A leucine on one strand of the target is touched by both CDR2 and CDR3 of the starting nanobody. That target is the ATP synthase epsilon chain from the PVC group of bacteria. Nothing here is measured: every structure and every effect on binding is a computed prediction.

Target: MSFQCTIVTPEQQLLDQTVTQAILPAHDGQIGILTSRAPLLVKLGLGKLQIDLAGGKRQTYLVDGGIAQMKDNKLTVLTSAAWAPQDIDAAAARAEYDEALNAKPSDQRGVQDRQRKLNRAKMKQEMAGAK

Starting nanobody: QVQLVESGGGLVQAGGSLRLACIASGRTDSVNMMAWFRQAPGKEREFVAAIVVLDGLTYYGESVKGRFTISRDNAKNTVYLQMNRLKPEDTAVYFCAAAKDLSAEFRSSSFYEFWGQGTQVTVSS

The two are predicted to dock like this:
């Protein structure tokens, strides 16, 4: 059984394909999506979005926030940013990590923002190596 | 049912700014996408900007990116369009639109279920 999956960023539509499974990085944990799911609307966190295409091929994206809706056998993912492993520049990801590490935040929100940037840069480095 | 009412239009000189507001009423808890479209005489309706209600993600048409900002006040069920560095080409009737669902086709006017009556923006040179 399959369903349609679309992934959209502010700049472009990254995916519009029929898939058999998706694993979403919900802000409170991972959520698996299969066909015939009850309607679902969920906020996304920072993490890996995995999809399985017909024929068994697997694609993975790093996403940074957004929202996903499963309804009428269609999964729609609207995100602020997404990266495929082949599009990640490992050197740029390392520089991003070092810049965040050297930041000196002055309040609690700044500390949380710094931690998110460190996590994102680390995930980019890992995904670029796992290509 | 959702009702949308736009305000804030008017006449402004090129280079100026305007802020449009769209107040939603009725069953607003069912709305997940809100957008601004515009239509100049003799032209098709053009996507301007959209906002995802729950998450606050924003999207812009290429002709307005960097100049316009869409935002939302959750407490007042109001969506705003801040329009800066206005050009005569921005002259149009601006429409607020809303939909219950998310869609990759959020730039298409046919996706939206609810529409306001529009507010005129005129930019003089």
């Amino acid at each position: 059984m399959s369903f349609q999956c679309t992934i959209v960023t502010p700049e472009q539509q990254l995916l519009d394909q029929t898939v058999t499974q998706a694993i979403l990085p919900a802000h409170d944990g991972q959520i698996g999506i299969l066909t015939s799911r009850a309607p679902l609307l969920v906020k996304l966190g920072l993490g890996k979005l995995q999809i399985d295409l017909a024929g068994g091929k697997r694609q993975t994206y790093l996403v940074d926030g957004g929202i996903a809706q499963m309804k009428d056998n269609k999964l729609t993912v609207l995100t602020s940013a997404a990266w495929a492993p082949q599009d990640i520049d490992a050197a740029a990801a390392r520089a991003e990590y070092d810049e965040a590490l050297n930041a000196k935040p002055s309040d609690q929100r700044g500390v949380q923002d710094r931690q998110r940037k460190l996590n994102r840069a680390k995930m980019k480095q890992e995904m670029a190596g796992a290509k | 049912q959702v009702q949308l009412v736009e305000s804030g239009g008017g006449l402004v000189q090129a280079g100026g700014s305007l802020r449009l507001a769209c107040i939603a009423s009725g069953r607003t808890d069912s709305v997940n996408m809100m957008a601004w479209f515009r239509q100049a005489p003799g032209k098709e309706r053009e996507f301007v900007a959209a906002i995802v209600v729950l998450d606050g993600l924003t999207y812009y048409g290429e002709s307005v990116k960097g100049r316009f900002t869409i935002s939302r006040d959750n407490a007042k069920n109001t969506v705003y369009l801040q329009m800066n560095r206005l050009k005569p080409e921005d002259t149009a009737v601006y429409f607020c639109a809303a939909a219950k669902d998310l869609s990759a086709e959020f730039r298409s006017s046919s996706f939206y279920e609810f529409w306001g009556q529009g507010t005129q923006v005129t930019v003089s040179s």

The leucine is target L78, and its neighbours at the site include L41, I67 and P10. Nanobody residues are numbered sequentially along the chain. Each mutant is made from and compared with the template, the best design so far.

## Mutant 1

Q: Would dropping L54T from the panel mean missing a better binder?

A: No, it is predicted to bind about the same. In CDR2, L54 rests against target L41, K43 and I67, whereas threonine only grazes I67. Those contacts seem dispensable.

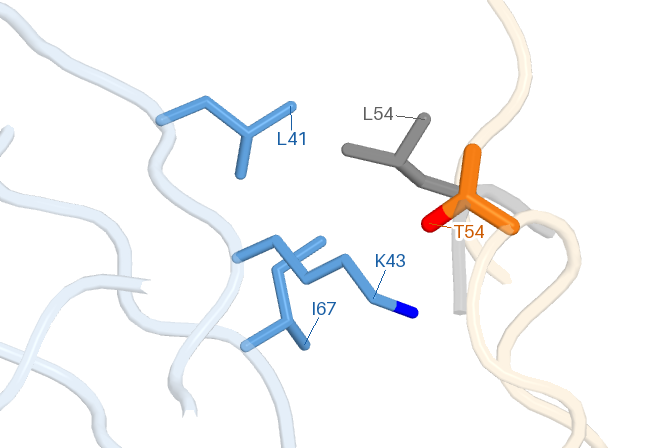
L54T near target L41, K43 and I67, with the old side chain gray, the new one orange and target residues blue. The close-ups each come from a single predicted structure, whose polar contacts are dashed; the discussion ignores those that don't recur across predictions.

## Mutant 2

Q: Does Y59F reduce the binder's affinity?

A: No, predicted affinity rises sharply. The CDR2 ring keeps its contacts with target T9 and P10 and now reaches L78. Losing the hydroxyl probably lets it settle against these largely nonpolar neighbours. This mutant becomes the template.

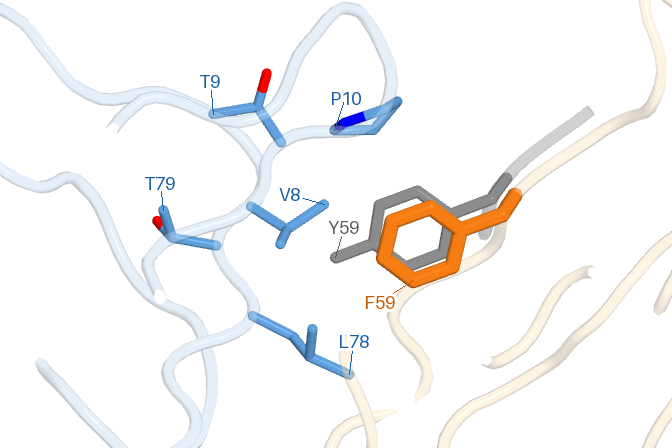
Y59F with target T9, P10 and L78.

## Mutant 3

Q: How does A104G rate as a modification?

A: Very harmful, by prediction. In CDR3, A104 sits against target T6, and with glycine no reliable bound arrangement emerges. Removing the methyl group may both cost that contact and loosen the loop.

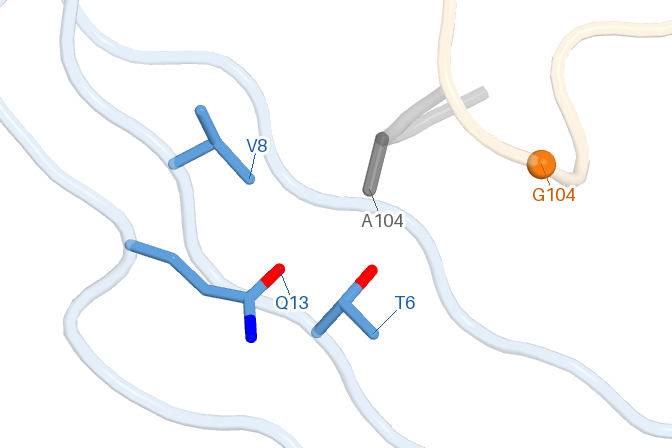
A104G, overlaid on the template's pose, with target T6, V8 and Q13.

## Mutant 4

Q: Would leaving out L57I cost us a better binder?

A: No, modelled binding is about level. Isoleucine keeps this CDR2 position's contacts with target L78, T79 and S80 and adds G66. The two similarly sized hydrophobic side chains appear interchangeable.

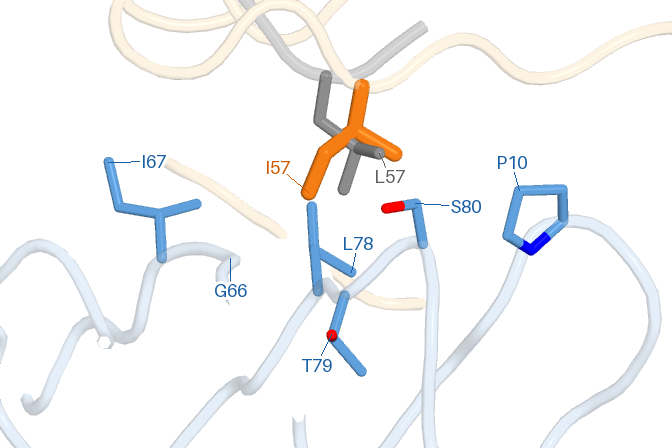
L57I with target G66, L78, T79 and S80.

## Mutant 5

Q: Does L102H lower affinity for the target?

A: No, computed affinity holds steady. In CDR3, L102 nestles among target L41, I67, Q69, T76 and L78, and its backbone hydrogen-bonds to Q69. Histidine keeps all of this except the T76 contact and adds a hydrogen bond to Q69, while binder M33 meets L78. The gains may offset the loss.

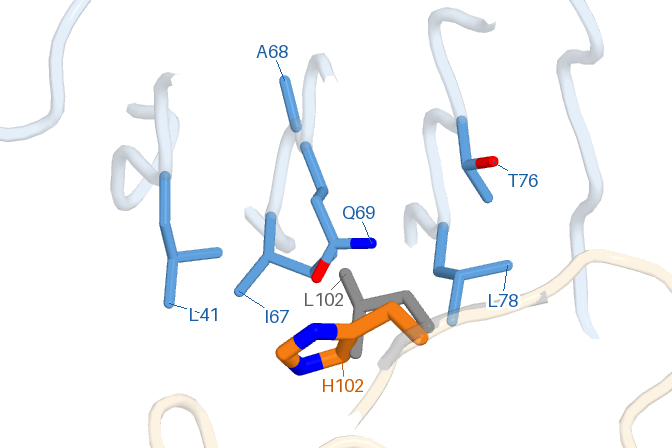
L102H among target L41, I67, Q69, T76 and L78.

## Mutant 6

Q: What is the verdict on F59W+S103T?

A: Harmful, as modelled. Tryptophan retains the contacts with target T9, P10 and L78 and hydrogen-bonds to the T9 backbone. Position 103 in CDR3 still only brushes T76 and L78, but binder L102 loses T76. The contacts do not clearly explain the decline, and either edit could be responsible.

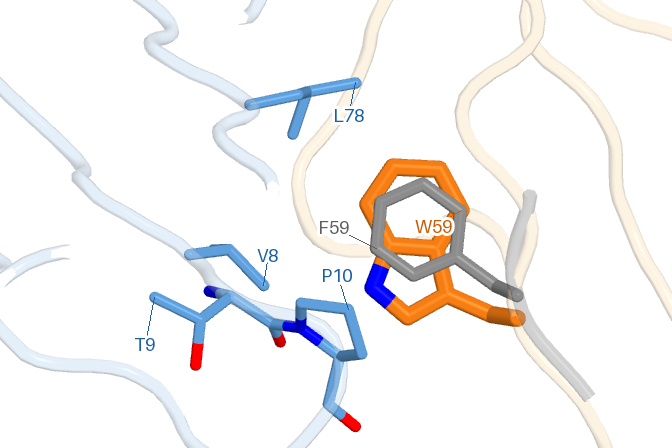
F59W with target T9, P10 and L78.

## Mutant 7

Q: If L54A is dropped, is a better binder missed?

A: No, it is expected to bind much as the template does. Alanine gives up the packing against target L41 and I67, while its backbone hydrogen-bonds to K43. As with threonine, a smaller side chain seems sufficient here.

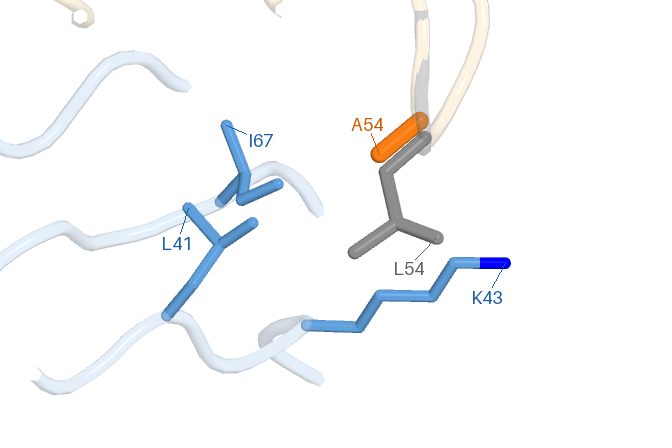
L54A with target L41, K43 and I67.

## Mutant 8

Q: Does L102S weaken binding?

A: Yes, predicted affinity falls. Serine preserves the backbone hydrogen bond to target Q69 but none of leucine's packing, and a new hydrogen bond from binder D55 to the target G66 backbone does not compensate. Serine is probably too small to fill the space.

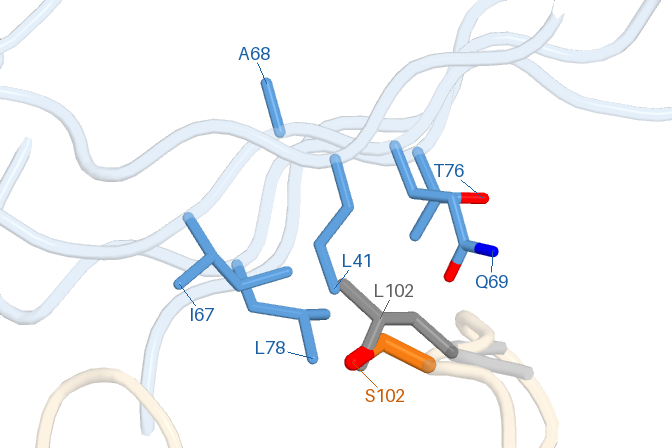
L102S with target L41, I67, Q69 and L78.

## Mutant 9

Q: How would you rate L102Q?

A: Strongly harmful, in the prediction. Glutamine keeps the backbone bond to target Q69, lies against I67, Q69 and L78, and hydrogen-bonds to the backbones of I67 and T76. Binder L57 also reaches P10. However, packing on L41 and T76 is gone. A flexible polar amide may suit this greasy patch less well than leucine or histidine's flat ring.

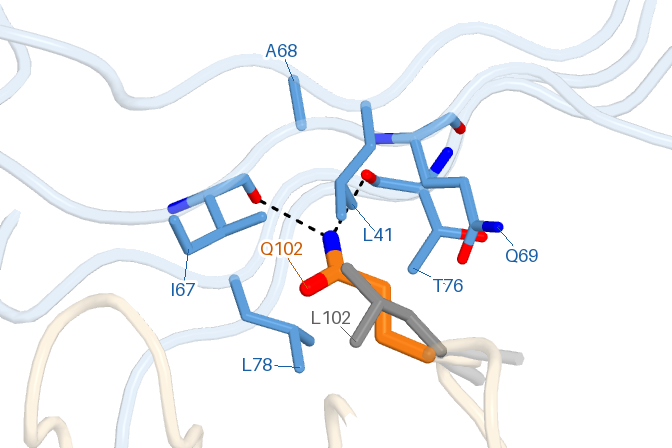
L102Q with target L41, I67, Q69, T76 and L78.

## Mutant 10

Q: Would skipping L102R mean overlooking a better binder?

A: No, predicted binding drops steeply. No trustworthy pose is found, so the new contacts are unknown. A long, charged side chain plausibly fits badly where leucine lay among target L41, I67 and L78.

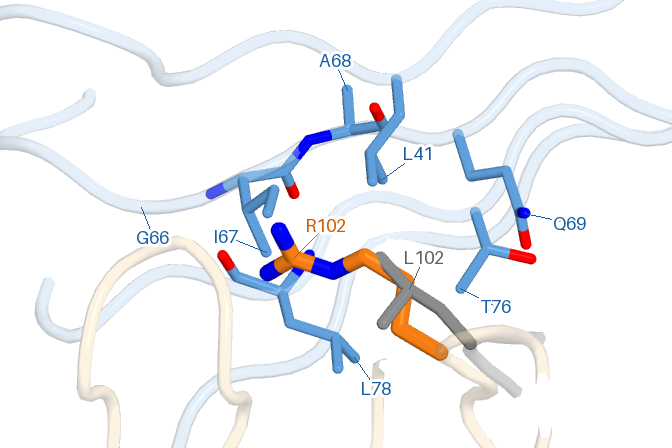
L102R, overlaid on the template's pose, with target L41, I67, Q69 and L78.

## Mutant 11

Q: Does L54I+S103P reduce affinity?

A: Yes, computed affinity falls sharply. I54 holds target I67 but loses L41, and P103 just skims T76. Binder D101 loses its hydrogen bond to Q69, and L102 its contact with T76. Since position 54 tolerates other changes, proline distorting CDR3 is the likelier cause, though neither edit is tested alone.

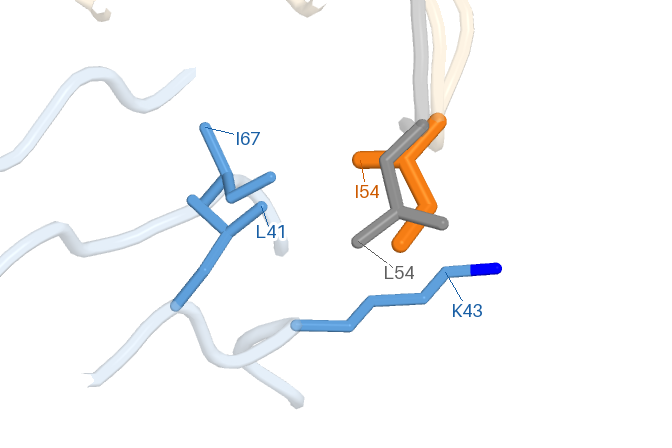
L54I with target L41, K43 and I67.

## Mutant 12

Q: What rating does L57F earn?

A: Very harmful, as computed. The ring keeps target L78, T79 and S80 and adds G65 and G66. Binder D55 leaves G66 and forms a salt bridge with K43. Despite the added contacts, the ring may crowd a spot that accepts leucine or isoleucine.

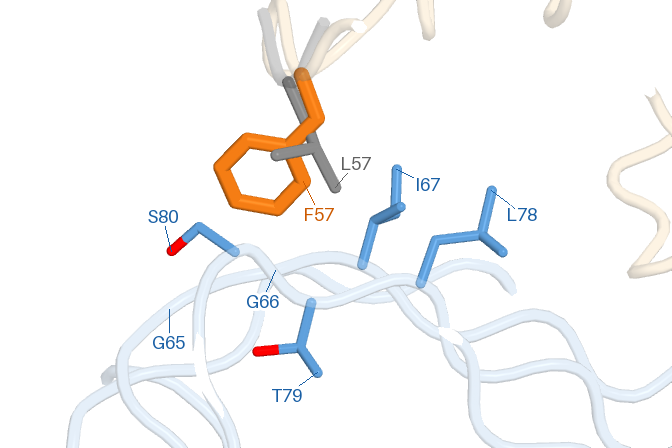
L57F with target G65, G66, L78, T79 and S80.

## Mutant 13

Q: Would dropping N32E+T58N forfeit a better binder?

A: No, modelled binding declines. In CDR1, E32 presses on target L41, which asparagine only grazed, while position 58 in CDR2 stays at the fringe of P10. Binder M33 gains L78, and D101 loses its hydrogen bond to Q69. A charge against leucine could be costly, but the two edits cannot be separated.

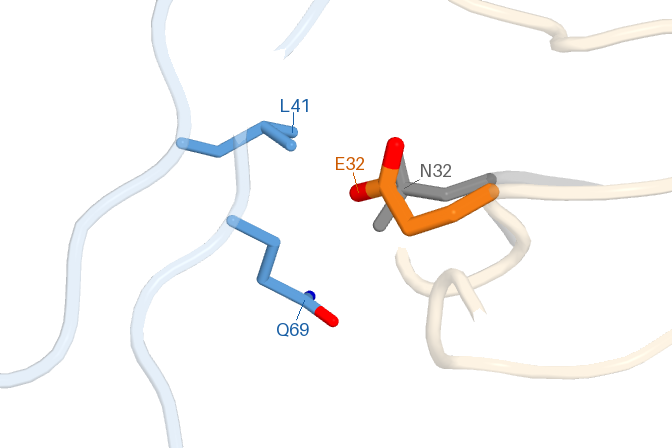
N32E with target L41 and Q69.

## Mutant 14

Q: Does F59L+L102F lower affinity?

A: Yes, predicted affinity drops a long way, and the complex cannot be placed with confidence. The pair removes the ring beside target T9, P10 and L78 and enlarges the side chain beside L41 and I67. Either change might spoil the fit.

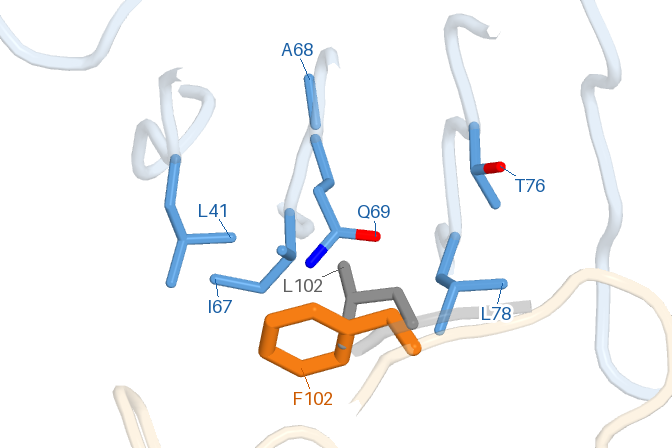
L102F with target L41, I67, Q69 and L78.

## Mutant 15

Q: How does S110D rate?

A: Neutral, by prediction. Neither serine nor aspartate at this CDR3 position makes lasting contact with the target. Binder L102 slips off target T76, apparently at little cost.

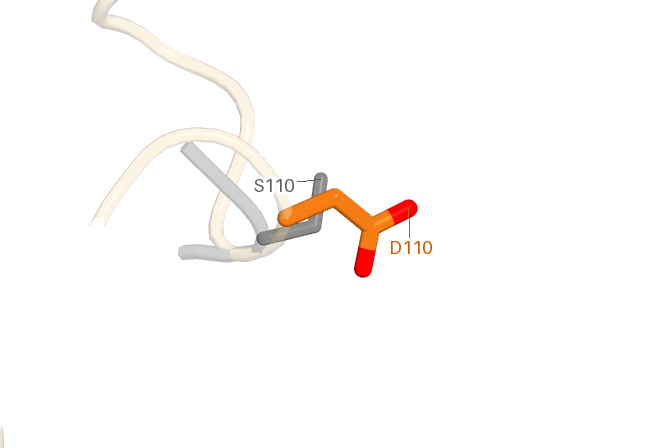
S110D, with no target residue near enough to draw.

## Mutant 16

Q: Would leaving out D55V+F106L mean missing a better binder?

A: Yes, keep it, as it is predicted to bind better. In CDR2, V55 retains target G66 and I67 and adds K43. In CDR3, L106 leans on L78, whereas the template's F106 lay on V8. Binder L57 also gains P10. Removing a charge beside I67 may help, as may the repacking at L78, but the credit belongs to the pair. Both edits join Y59F in the template.

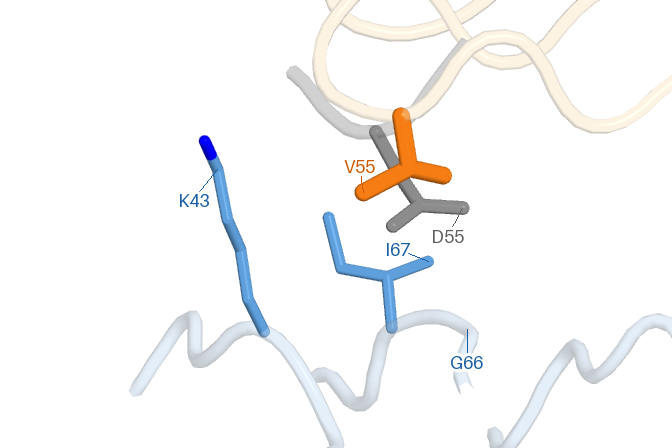
D55V with target K43, G66 and I67.

## Mutant 17

Q: Does L57I reduce affinity in this template?

A: No, predicted affinity stays about level. Isoleucine keeps target P10, T79 and S80 but lets go of L78, and binder V52 loses I67. The position again seems to accept either isomer.

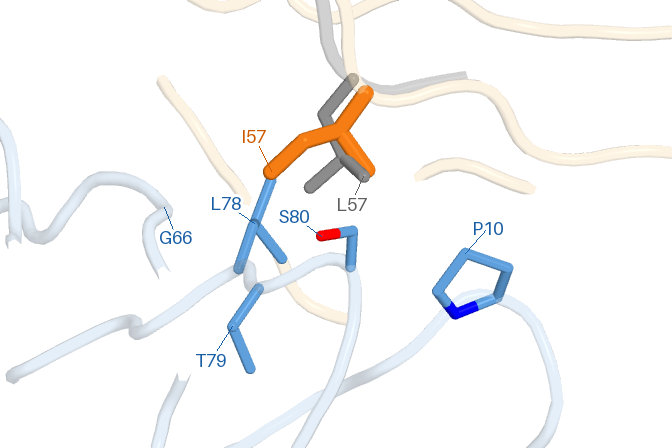
L57I with target P10, L78, T79 and S80.

## Mutant 18

Q: What is the verdict on T58P?

A: Neutral, as modelled. Threonine and proline both make only glancing contact with target P10, and CDR2 appears to accommodate the stiffer backbone.

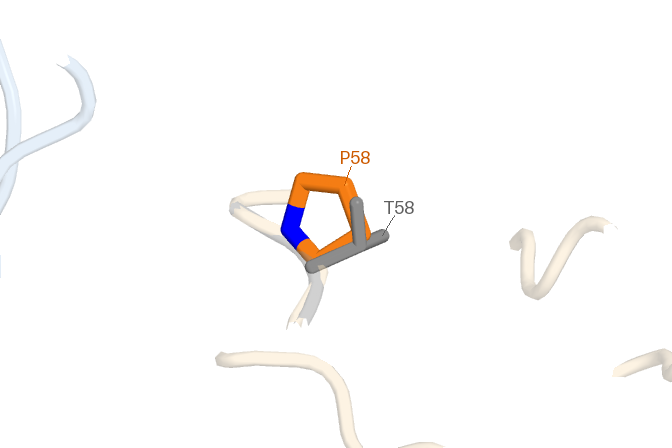
T58P, with no target residue near enough to draw.

## The resulting design

The best design is mutant 16, carrying D55V+Y59F+F106L. It is predicted to bind far better than the starting nanobody, with a confidently modelled interface.

Final nanobody: QVQLVESGGGLVQAGGSLRLACIASGRTDSVNMMAWFRQAPGKEREFVAAIVVLVGLTFYGESVKGRFTISRDNAKNTVYLQMNRLKPEDTAVYFCAAAKDLSAELRSSSFYEFWGQGTQVTVSS

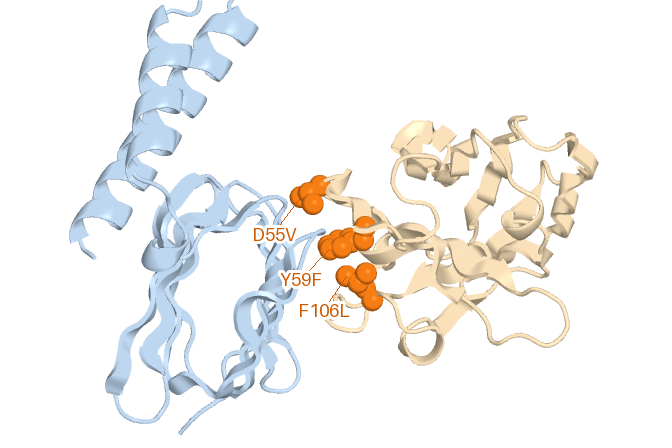
The final complex, with the target pale blue, the binder pale orange and the side chains that differ from the start as orange spheres.

## What this target wants

The predictions favor compact hydrophobic packing around target L78, I67, L41 and P10. In CDR2, they favor phenylalanine over tyrosine at 59, and leucine or isoleucine at 57. In CDR3, they favor leucine or histidine at 102, with its backbone bonded to target Q69, and alanine at 104 against T6. V55 and L106 are favored as a pair.

Polar contacts complete the modelled interface: binder D101 pairs with target K71 and Q69, and R107 bonds to the P10 backbone, although neither is edited here. Binder positions 54, 58 and 110 tolerate the single edits tried.

The predictions argue against phenylalanine at 57, glycine at 104, and serine, glutamine or arginine at 102. Proline at 103 is suspect, on the evidence of a double mutant only. Extra hydrogen bonds or salt bridges do not by themselves improve predicted binding, and the size and shape of each side chain appear to matter more.